The target is the YdhG-like domain-containing protein from a Chloroflexota bacterium.

Target sequence: MPVGRSGVPTRKLTAKPAKTVDDYIASAPKDRRAALTKLRQTIKAAAPKATEIVSYGMAGFKQGGERVAYFAYWKAHTALYGTSREFIDAHAAELKPYVQSKGTLQFPAGKPLPYGLVTKIVKDRVAEIERAG

Starting minibinder sequence: EESFEEFEERLRERLIEKYGFSPSEAERLVDDAEIALDAEEDEEEEEYDDEAWRRRVLEELGQQIADDPALRRSIIEDLLEFRRDYFEFRRLLR

Predicted complex (target, then binder):
């Protein structure tokens, strides 16, 4: 079976890169945008001091130079990157459906995202940043 | 045999020694690099040819931490040198 028949990246890396999180979400398929908007709003509510950026082709949130959260949409899922091993271990039963590897969580496209869980993840990371600072 | 923590420390030490980053700067750079590399691995099944994506992501990381184009290129080259080992460690952590 041939692999890689399509020459077009699903993330549209050959297209003009998004410069704002607004533009990033607008680049997603129309049926994904409401969920991504709510994901963005969820992160902002949990990390009110964070600034938004677009980096590495995805939406990012930083506080005082420290990474709070990064998310990206893909063909079959939305991913949240960088969840700590400690948090994953402490919430293993809740996170098991979404854990891909290390600190990456994948949320299937077409299903509701677990926004309450995202809130917990982001608040835990913000608390970690503020304890260190 | 090198642990993942030792691998991360080796990259941080190289950044400090070769480029003069402070320990906190090196720590932030390694965190950002790992996020970018995790995203690269995550999209592997959905991308036909992701070499251009990897190059752009790693160059963007360099631009965020270096103003000098030659320095930025050198940092990207070091990150690409460690990329193979990073993905091997990540696979073993699954």
């Amino acid at each position: 079976m041939p692999v890689g028949r399509s020459g077009v990246p699903t993330r549209k890396l050959t297209a003009k890169p998004a410069k704002t999180v607004d533009d990033y979400i607008a680049s997603a398929p129309k049926d994904r945008r409401a969920a991504l908007t709510k994901l963005r709003q969820t992160i902002k509510a949990a990390a009110p001091k964070a600034t938004e950026i677009v980096s590495y082709g995805m939406a990012g949130f930083k506080q005082g130079g420290e990474r709070v959260a990064y998310f990206a949409y893909w063909k079959a899922h939305t991913a949240l990157y960088g969840t700590s091993r400690e948090f994953i271990d402490a919430h293993a039963a809740e996170l098991k459906p979404y854990v891909q590897s290390k600190g990456t969580l994948q949320f299937p496209a077409g299903k509701p995202l677990p926004y309450g869980l995202v809130t917990k993840i982001v608040k835990d990371r913000v608390a970690e940043i503020e304890r260190a600072g | 045999e090198e642990s993942f923590e030792e691998f991360e420390e080796r990259l941080r030490e190289r950044l400090i020694e070769k480029y003069g980053f402070s320990p906190s700067e090196a720590e932030r750079l390694v965190d950002d690099a790992e996020i970018a590399l995790d995203a690269e691995e995550d999209e592997e099944e959905e991308e036909y040819d992701d070499e251009a994506w990897r190059r752009r992501v790693l160059e963007e990381l360099g631009q965020q931490i270096a103003d000098d184009p030659a320095l930025r290129r050198s940092i990207i080259e070091d990150l690409l040198e460690f990329r193979r080992d990073y993905f091997e460690f990540r696979r073993l952590l699954r």

Nothing was measured in the laboratory: all structures and binding effects here are computed predictions.

## Leu61→Ile, Tyr86→Leu and Arg94→Leu

The modeled complex suggested that Leu61→Ile, Tyr86→Leu and Arg94→Leu together loosened binding relative to the starting design, the first running best. The binder's Leu61, in helix 3, had rested against target Tyr56, while Tyr86 and Arg94 only grazed the target's Gln100–Lys102 loop. The variant could not be placed reliably, so its contacts were unknown and no single substitution could be blamed.

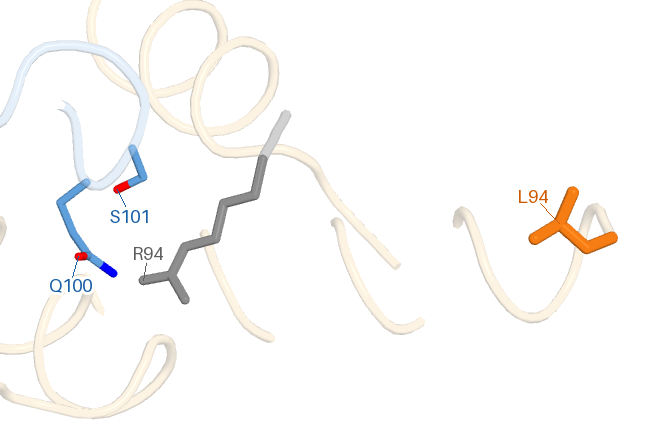
Arg94→Leu overlaid on the earlier pose near target Gln100 and Ser101, with the old side chain gray, the new one orange and target residues blue. These views use one predicted model apiece and draw its polar contacts as dashes; a bond that most other predictions lack is treated as absent in the text.

## Ile35→Trp, Ala39→Tyr and Glu46→Tyr

The Ile35→Trp, Ala39→Tyr and Glu46→Tyr variant showed poorer predicted binding and had no dependable pose. In binder helix 2, Ile35 had nestled against target Arg67, Tyr70 and Tyr81, and Ala39 against Met58 and Tyr81. Glu46, in the following loop, had touched target Lys75. The large aromatic rings may have crowded the helix off this surface.

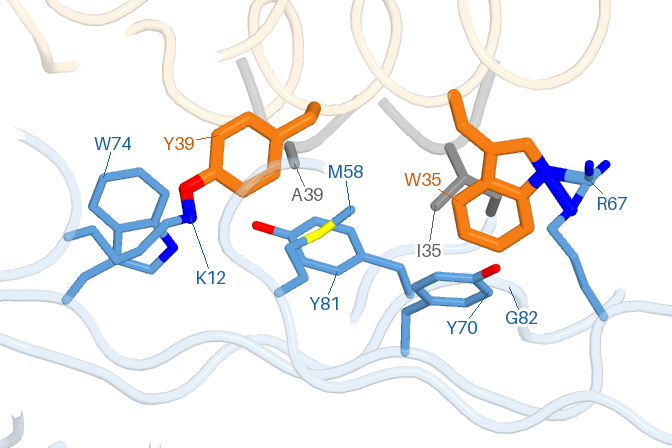
Ile35→Trp and Ala39→Tyr among target residues including Met58, Arg67, Tyr70 and Tyr81.

## Ser24→Tyr

With Ser24→Tyr, predicted affinity stayed put, and the substitution was not kept. Ser24, in helix 2, had no consistent partner, whereas the tyrosine lay against target Glu66 and hydrogen-bonded to it. Binder Arg28 lost its own contact with Glu66, so despite small gains elsewhere, the change may have amounted to a trade.

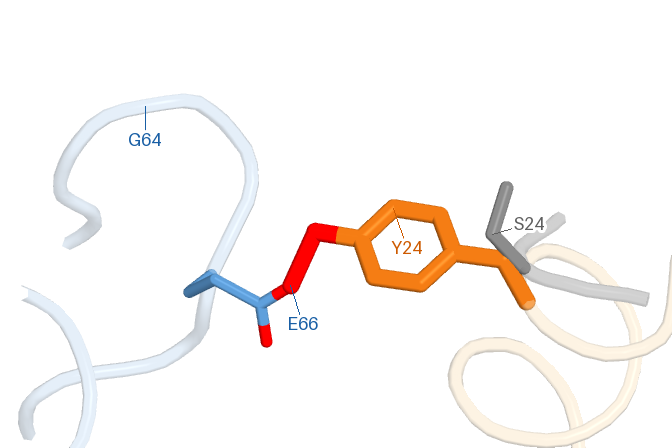
Ser24→Tyr beside target Gly64 and Glu66.

## Asp32→Phe, Asp38→Gln and Leu93→Gln

The modeled grip of the Asp32→Phe, Asp38→Gln and Leu93→Gln variant loosened, and its position became uncertain. In helix 2, Asp32 had touched target Tyr56 and formed a salt bridge with Lys62, while Asp38 had leaned on Tyr81. Leu93 had only brushed target Arg85. Phenylalanine cannot form that salt bridge, a plausible cost that this combination did not isolate.

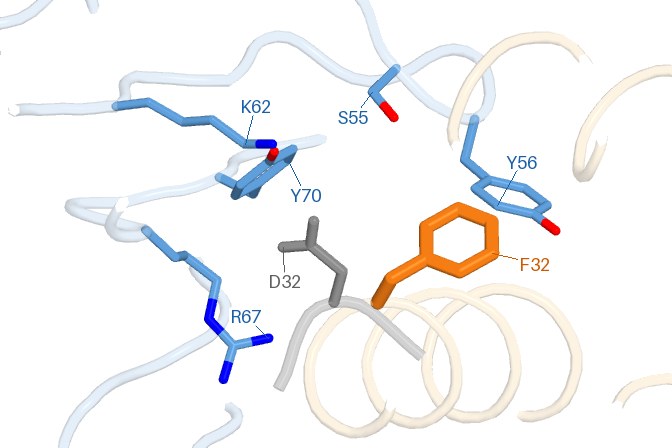
Asp32→Phe near target Tyr56, Lys62, Arg67 and Tyr70.

## Asp32→Phe, Arg56→Asp and Glu60→Lys

Due to Asp32→Phe, Arg56→Asp and Glu60→Lys, the predicted interaction was undermined, leaving no trustworthy pose. Besides removing the partner of target Lys62, this variant reversed two charges in helix 3. Binder Arg56 had been marginal, but Glu60 had lain against target Ser55 and Tyr56 and hydrogen-bonded to the Tyr56 backbone.

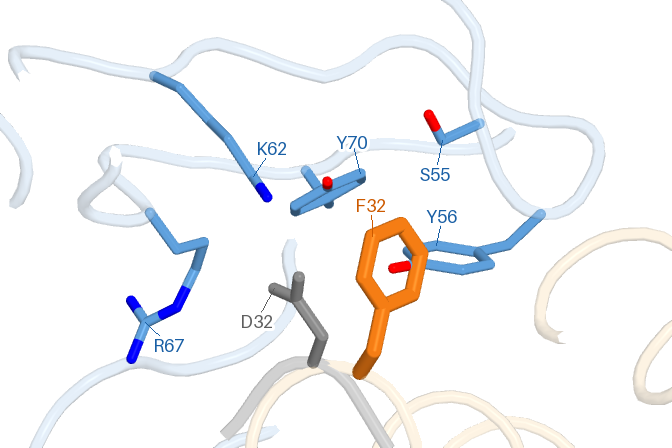
Asp32→Phe overlaid on the earlier pose near target Tyr56, Lys62 and Arg67.

## Ile35→Ala, Val57→Ile and Arg94→Gln

Modeling suggested that Ile35→Ala, Val57→Ile and Arg94→Gln weakened binding, with no clear placement on the target. Alanine would leave much of Ile35's space beside target Tyr70 and Tyr81 empty. However, binder Val57 had touched target Tyr56, so enlarging it could also have mattered, as could changing the peripheral Arg94.

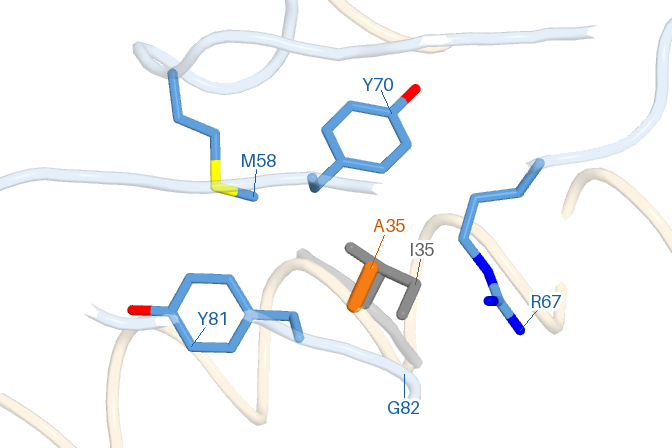
Ile35→Ala overlaid on the earlier pose near target Arg67, Tyr70 and Tyr81.

## Glu60→Lys

The Glu60→Lys variant showed poorer computed binding and could not be positioned with confidence. This substitution alone was therefore enough to do harm. A carboxylate can accept a hydrogen bond from a backbone amide, as Glu60 probably did at target Tyr56, whereas lysine's side chain can only donate.

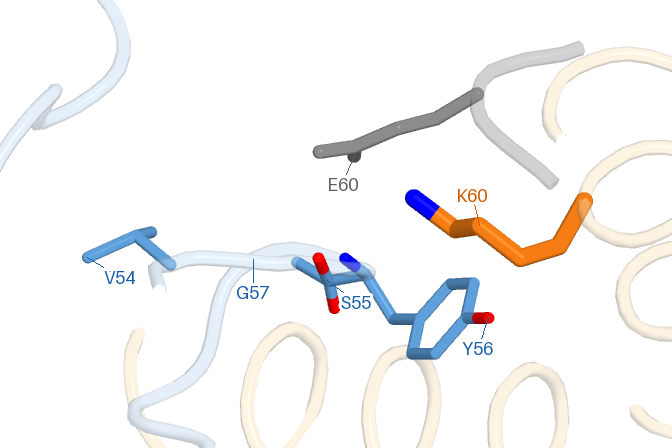
Glu60→Lys overlaid on the earlier pose beside target Val54, Ser55, Tyr56 and Gly57.

## Ala39→Asp

With Ala39→Asp, affinity was expected to decrease, and no reliable pose emerged. The binder's alanine had set its methyl group against target Met58 and Tyr81. Aspartate would have to shed water to bring its charge against those largely nonpolar side chains, which probably made it a poor fit.

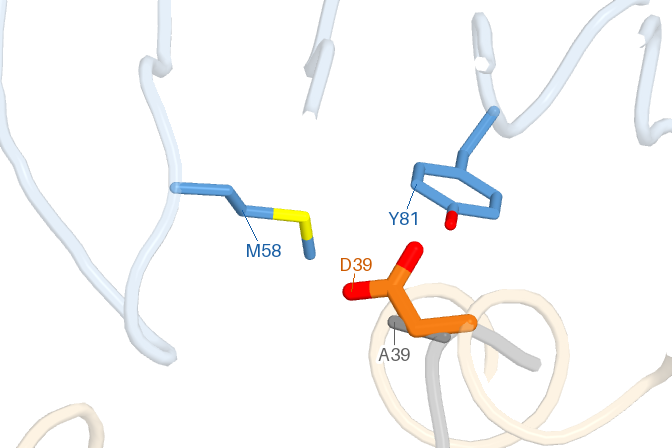
Ala39→Asp overlaid on the earlier pose beside target Met58 and Tyr81.

## Glu60→Ala

The predicted grip of the Glu60→Ala variant loosened, again without a settled pose. Alanine brought neither positive charge nor bulk, so the common factor with lysine was the loss of glutamate. This suggested that binder Glu60's hold on target Ser55 and Tyr56 was valuable in itself.

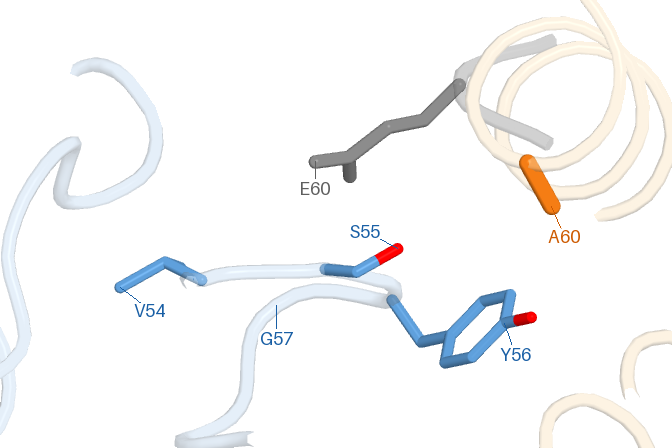
Glu60→Ala beside target Val54, Ser55, Tyr56 and Gly57.

## Asp42→Gly

After Asp42→Gly, the computed interaction was about as strong as before, and the running best stood. Asp42, at the end of helix 2, had hydrogen-bonded to target Trp74, His77, Tyr81 and Gln106. Glycine merely skimmed Trp74, and the binder shifted. The aspartate's bonds may only just have repaid the cost of drawing its charge out of water.

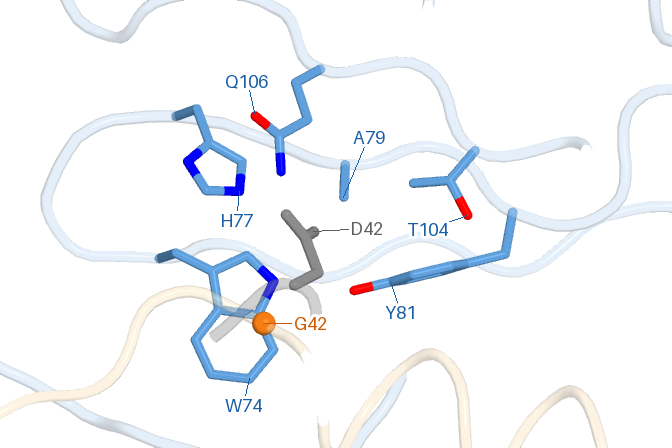
Asp42→Gly near target Trp74, His77, Tyr81 and Gln106.

## Arg56→Lys

The modeled complex suggested that Arg56→Lys left binding essentially unchanged, and it was not retained. The binder's arginine had faintly touched target Leu13 and Pro17. In a shifted pose, lysine reached target Tyr56 and binder Tyr86 met Lys102, but these contacts brought no evident benefit.

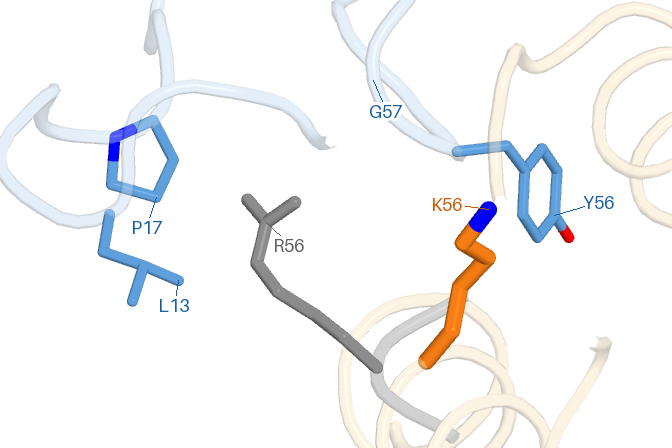
Arg56→Lys near target Leu13, Pro17, Tyr56 and Gly57.

## Ile35→Met, Glu47→Gln and Tyr86→Asp

The Ile35→Met, Glu47→Gln and Tyr86→Asp variant showed poorer predicted binding and an uncertain pose. Binder Glu47 and Tyr86 had made little or no target contact, which put suspicion on Ile35. Flexible methionine may have fitted target Tyr70 and Tyr81 less well than branched isoleucine, though position 35 was never changed alone.

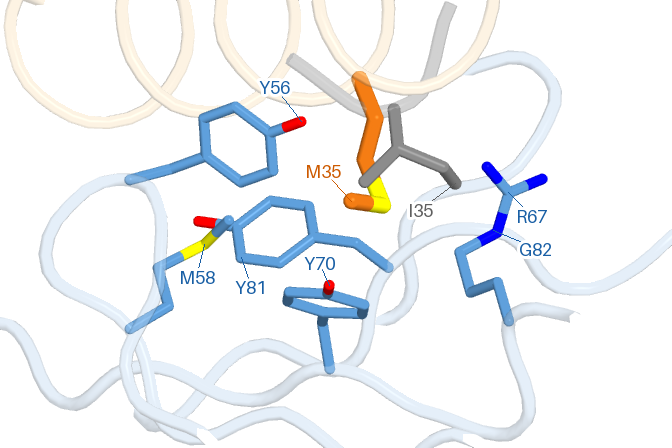
Ile35→Met among target residues including Arg67, Tyr70 and Tyr81.

## Tyr48→Leu

With Tyr48→Leu, predicted affinity increased, and this variant became the running best. Position 48 lay in the loop between binder helices 2 and 3, and neither side chain touched the target consistently. The pose shifted, but the contacts did not explain the gain.

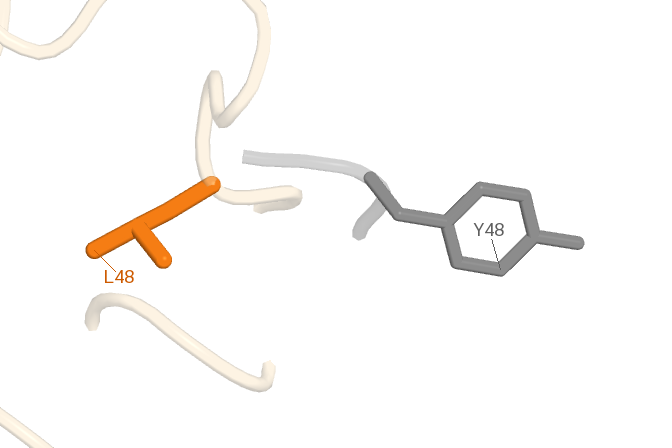
Tyr48→Leu with the old binder overlaid on the new pose and no target residue close enough to draw.

## Val57→Asn

The modeled grip of the Val57→Asn variant neither tightened nor loosened, so it was set aside. In the new running best, Val57 no longer had a steady partner. Asparagine reached target Tyr56, and binder Asp32 gained a hydrogen bond to that residue, without any clear advantage.

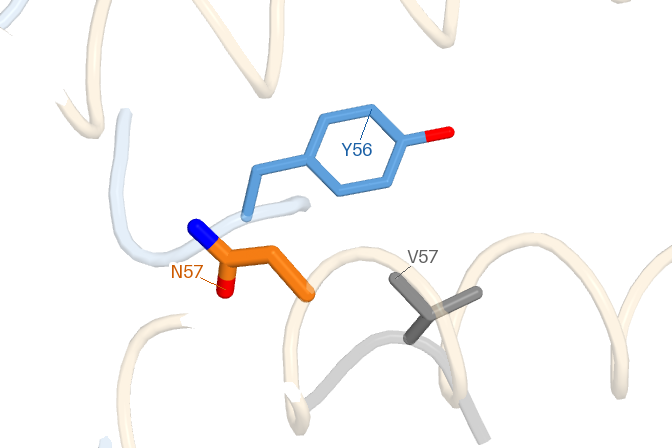
Val57→Asn beside target Tyr56, with the old binder overlaid on the new pose.

## Ala36→Val, Glu43→Arg and Val57→Asn

Due to Ala36→Val, Glu43→Arg and Val57→Asn, the predicted interaction was reinforced, and all three joined Leu48 in the running best. Valine kept alanine's contact with target Tyr56 while offering more nonpolar surface, and arginine kept glutamate's contact with Trp74. Asn57 and Asp32 engaged Tyr56 as in the previous variant, and binder Glu46 gained contact with Trp74 and a hydrogen bond to the Lys75 backbone. Since Val57→Asn alone had been neutral, the gain presumably needed at least one of the other substitutions.

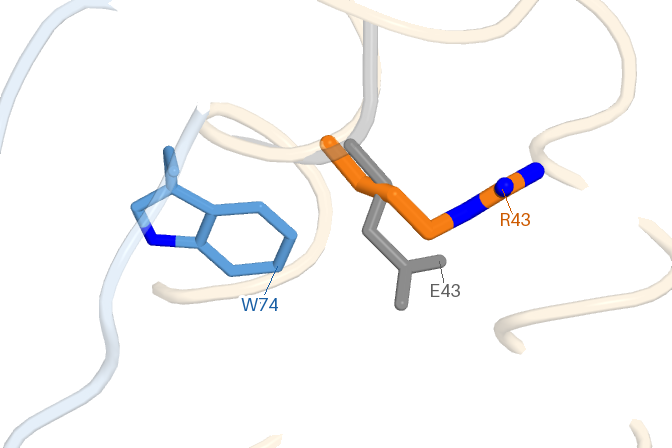
Glu43→Arg beside target Trp74.

## Asp31→Glu

Modeling suggested that Asp31→Glu made little difference to binding, and it was not carried forward. The longer side chain in helix 2 gave up a salt bridge with target Arg67 and approached the like-charged Glu66. A new hydrogen bond from binder Asp38 to target Thr104 may have compensated.

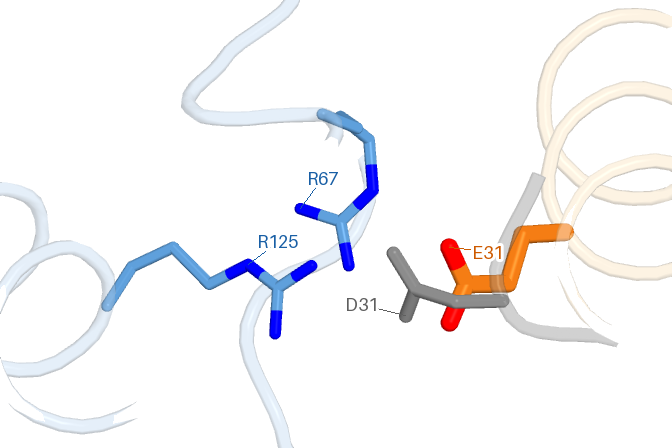
Asp31→Glu near target Arg67 and Arg125.

## Ser24→Tyr in the new background

The Ser24→Tyr variant showed unchanged predicted binding and was again dropped. Tyrosine supplied a hydrogen bond to target Glu66 that serine had lacked. Such bonds at the edge of an interface compete with water, which may explain why neither background benefited.

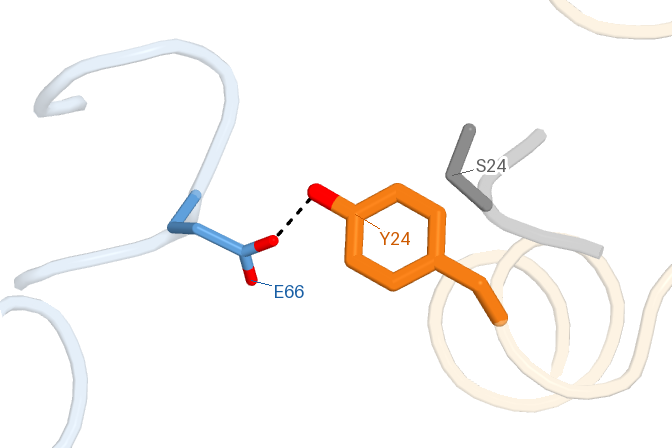
Ser24→Tyr beside target Glu66.

## Val36→Ala, Asp38→Leu and Glu60→Phe

With Val36→Ala, Asp38→Leu and Glu60→Phe, expected affinity fell sharply, and no credible pose remained. The variant trimmed one contact with target Tyr56, replaced the aspartate beside Tyr81, and removed the group that bonded to the Tyr56 backbone. Losing binder Glu60 probably contributed, given the earlier single substitutions, but its share could not be separated.

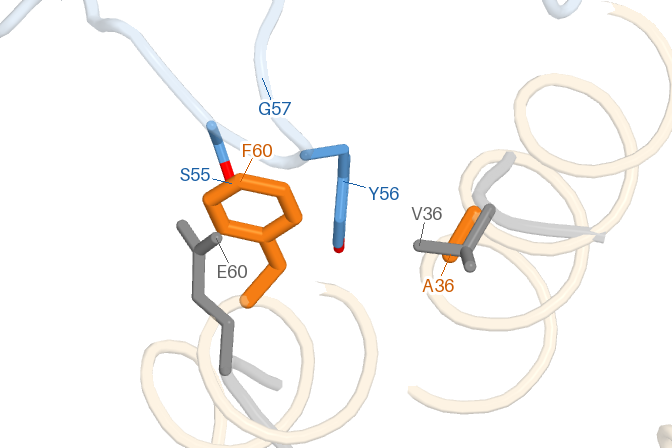
Glu60→Phe and Val36→Ala near target Ser55, Tyr56 and Gly57.

## Asp42→Asn

The predicted grip of the Asp42→Asn variant tightened greatly, making it the running best. Asparagine stayed against target Trp74 and Tyr81 and kept the hydrogen bond to Tyr81, but exchanged those to His77 and Gln106 for one to Gln100. Elsewhere, binder Asp38 left Tyr81 and formed a salt bridge with Lys102, while Glu44 bonded to the Lys75 backbone and Gln64 to Ser55. Asp31 and Glu46 each lost some contact. A neutral amide may have suited this aromatic site because it offered the contacts glycine lacked without aspartate's charge.

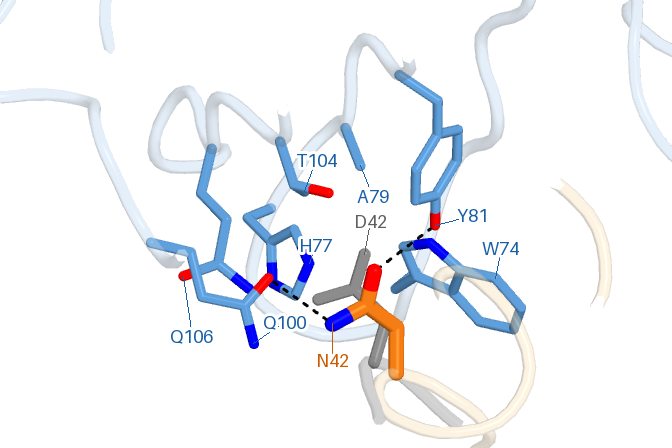
Asp42→Asn among target Trp74, His77, Tyr81, Gln100 and Gln106.

## The overall best design

The best design carried Ala36→Val, Asp42→Asn, Glu43→Arg, Tyr48→Leu and Val57→Asn. It was predicted to bind far better than the start, with a confidently modeled interface.

Final sequence: EESFEEFEERLRERLIEKYGFSPSEAERLVDDAEIVLDAEENREEEELDDEAWRRRNLEELGQQIADDPALRRSIIEDLLEFRRDYFEFRRLLR

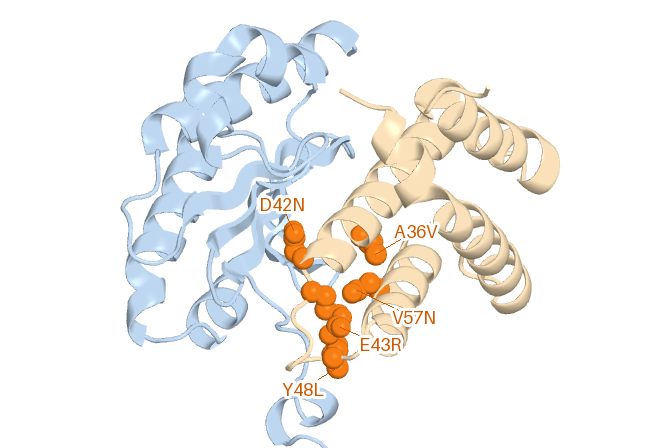
The whole final complex, with the target pale blue, the binder pale orange and the substituted side chains as orange spheres.

The predictions favored a binder that covered two aromatic regions of the target. At Tyr70, Trp74 and Tyr81, with neighboring Met58, they favored a branched hydrophobic side chain at binder position 35, a small nonpolar one at 39 and a neutral amide at 42. Around target Tyr56, the best design used Val36, Asn57 and Leu61 for close contact, and Asp32, Glu60 and Gln64 for hydrogen bonds. Acidic side chains at binder positions 31, 32, 34 and 38 paired with target Arg67, Lys62 and Lys102, although the Arg67 pairing appeared dispensable.

The evidence was firmest for choosing asparagine at 42, keeping glutamate at 60 and avoiding aspartate at 39. Leucine at 48 also helped, for unexplained reasons. Replacing Ile35 or Asp32, or putting a large ring at 39, was disfavored only in combinations, and extra contacts at positions 24 and 56 brought no predicted gain.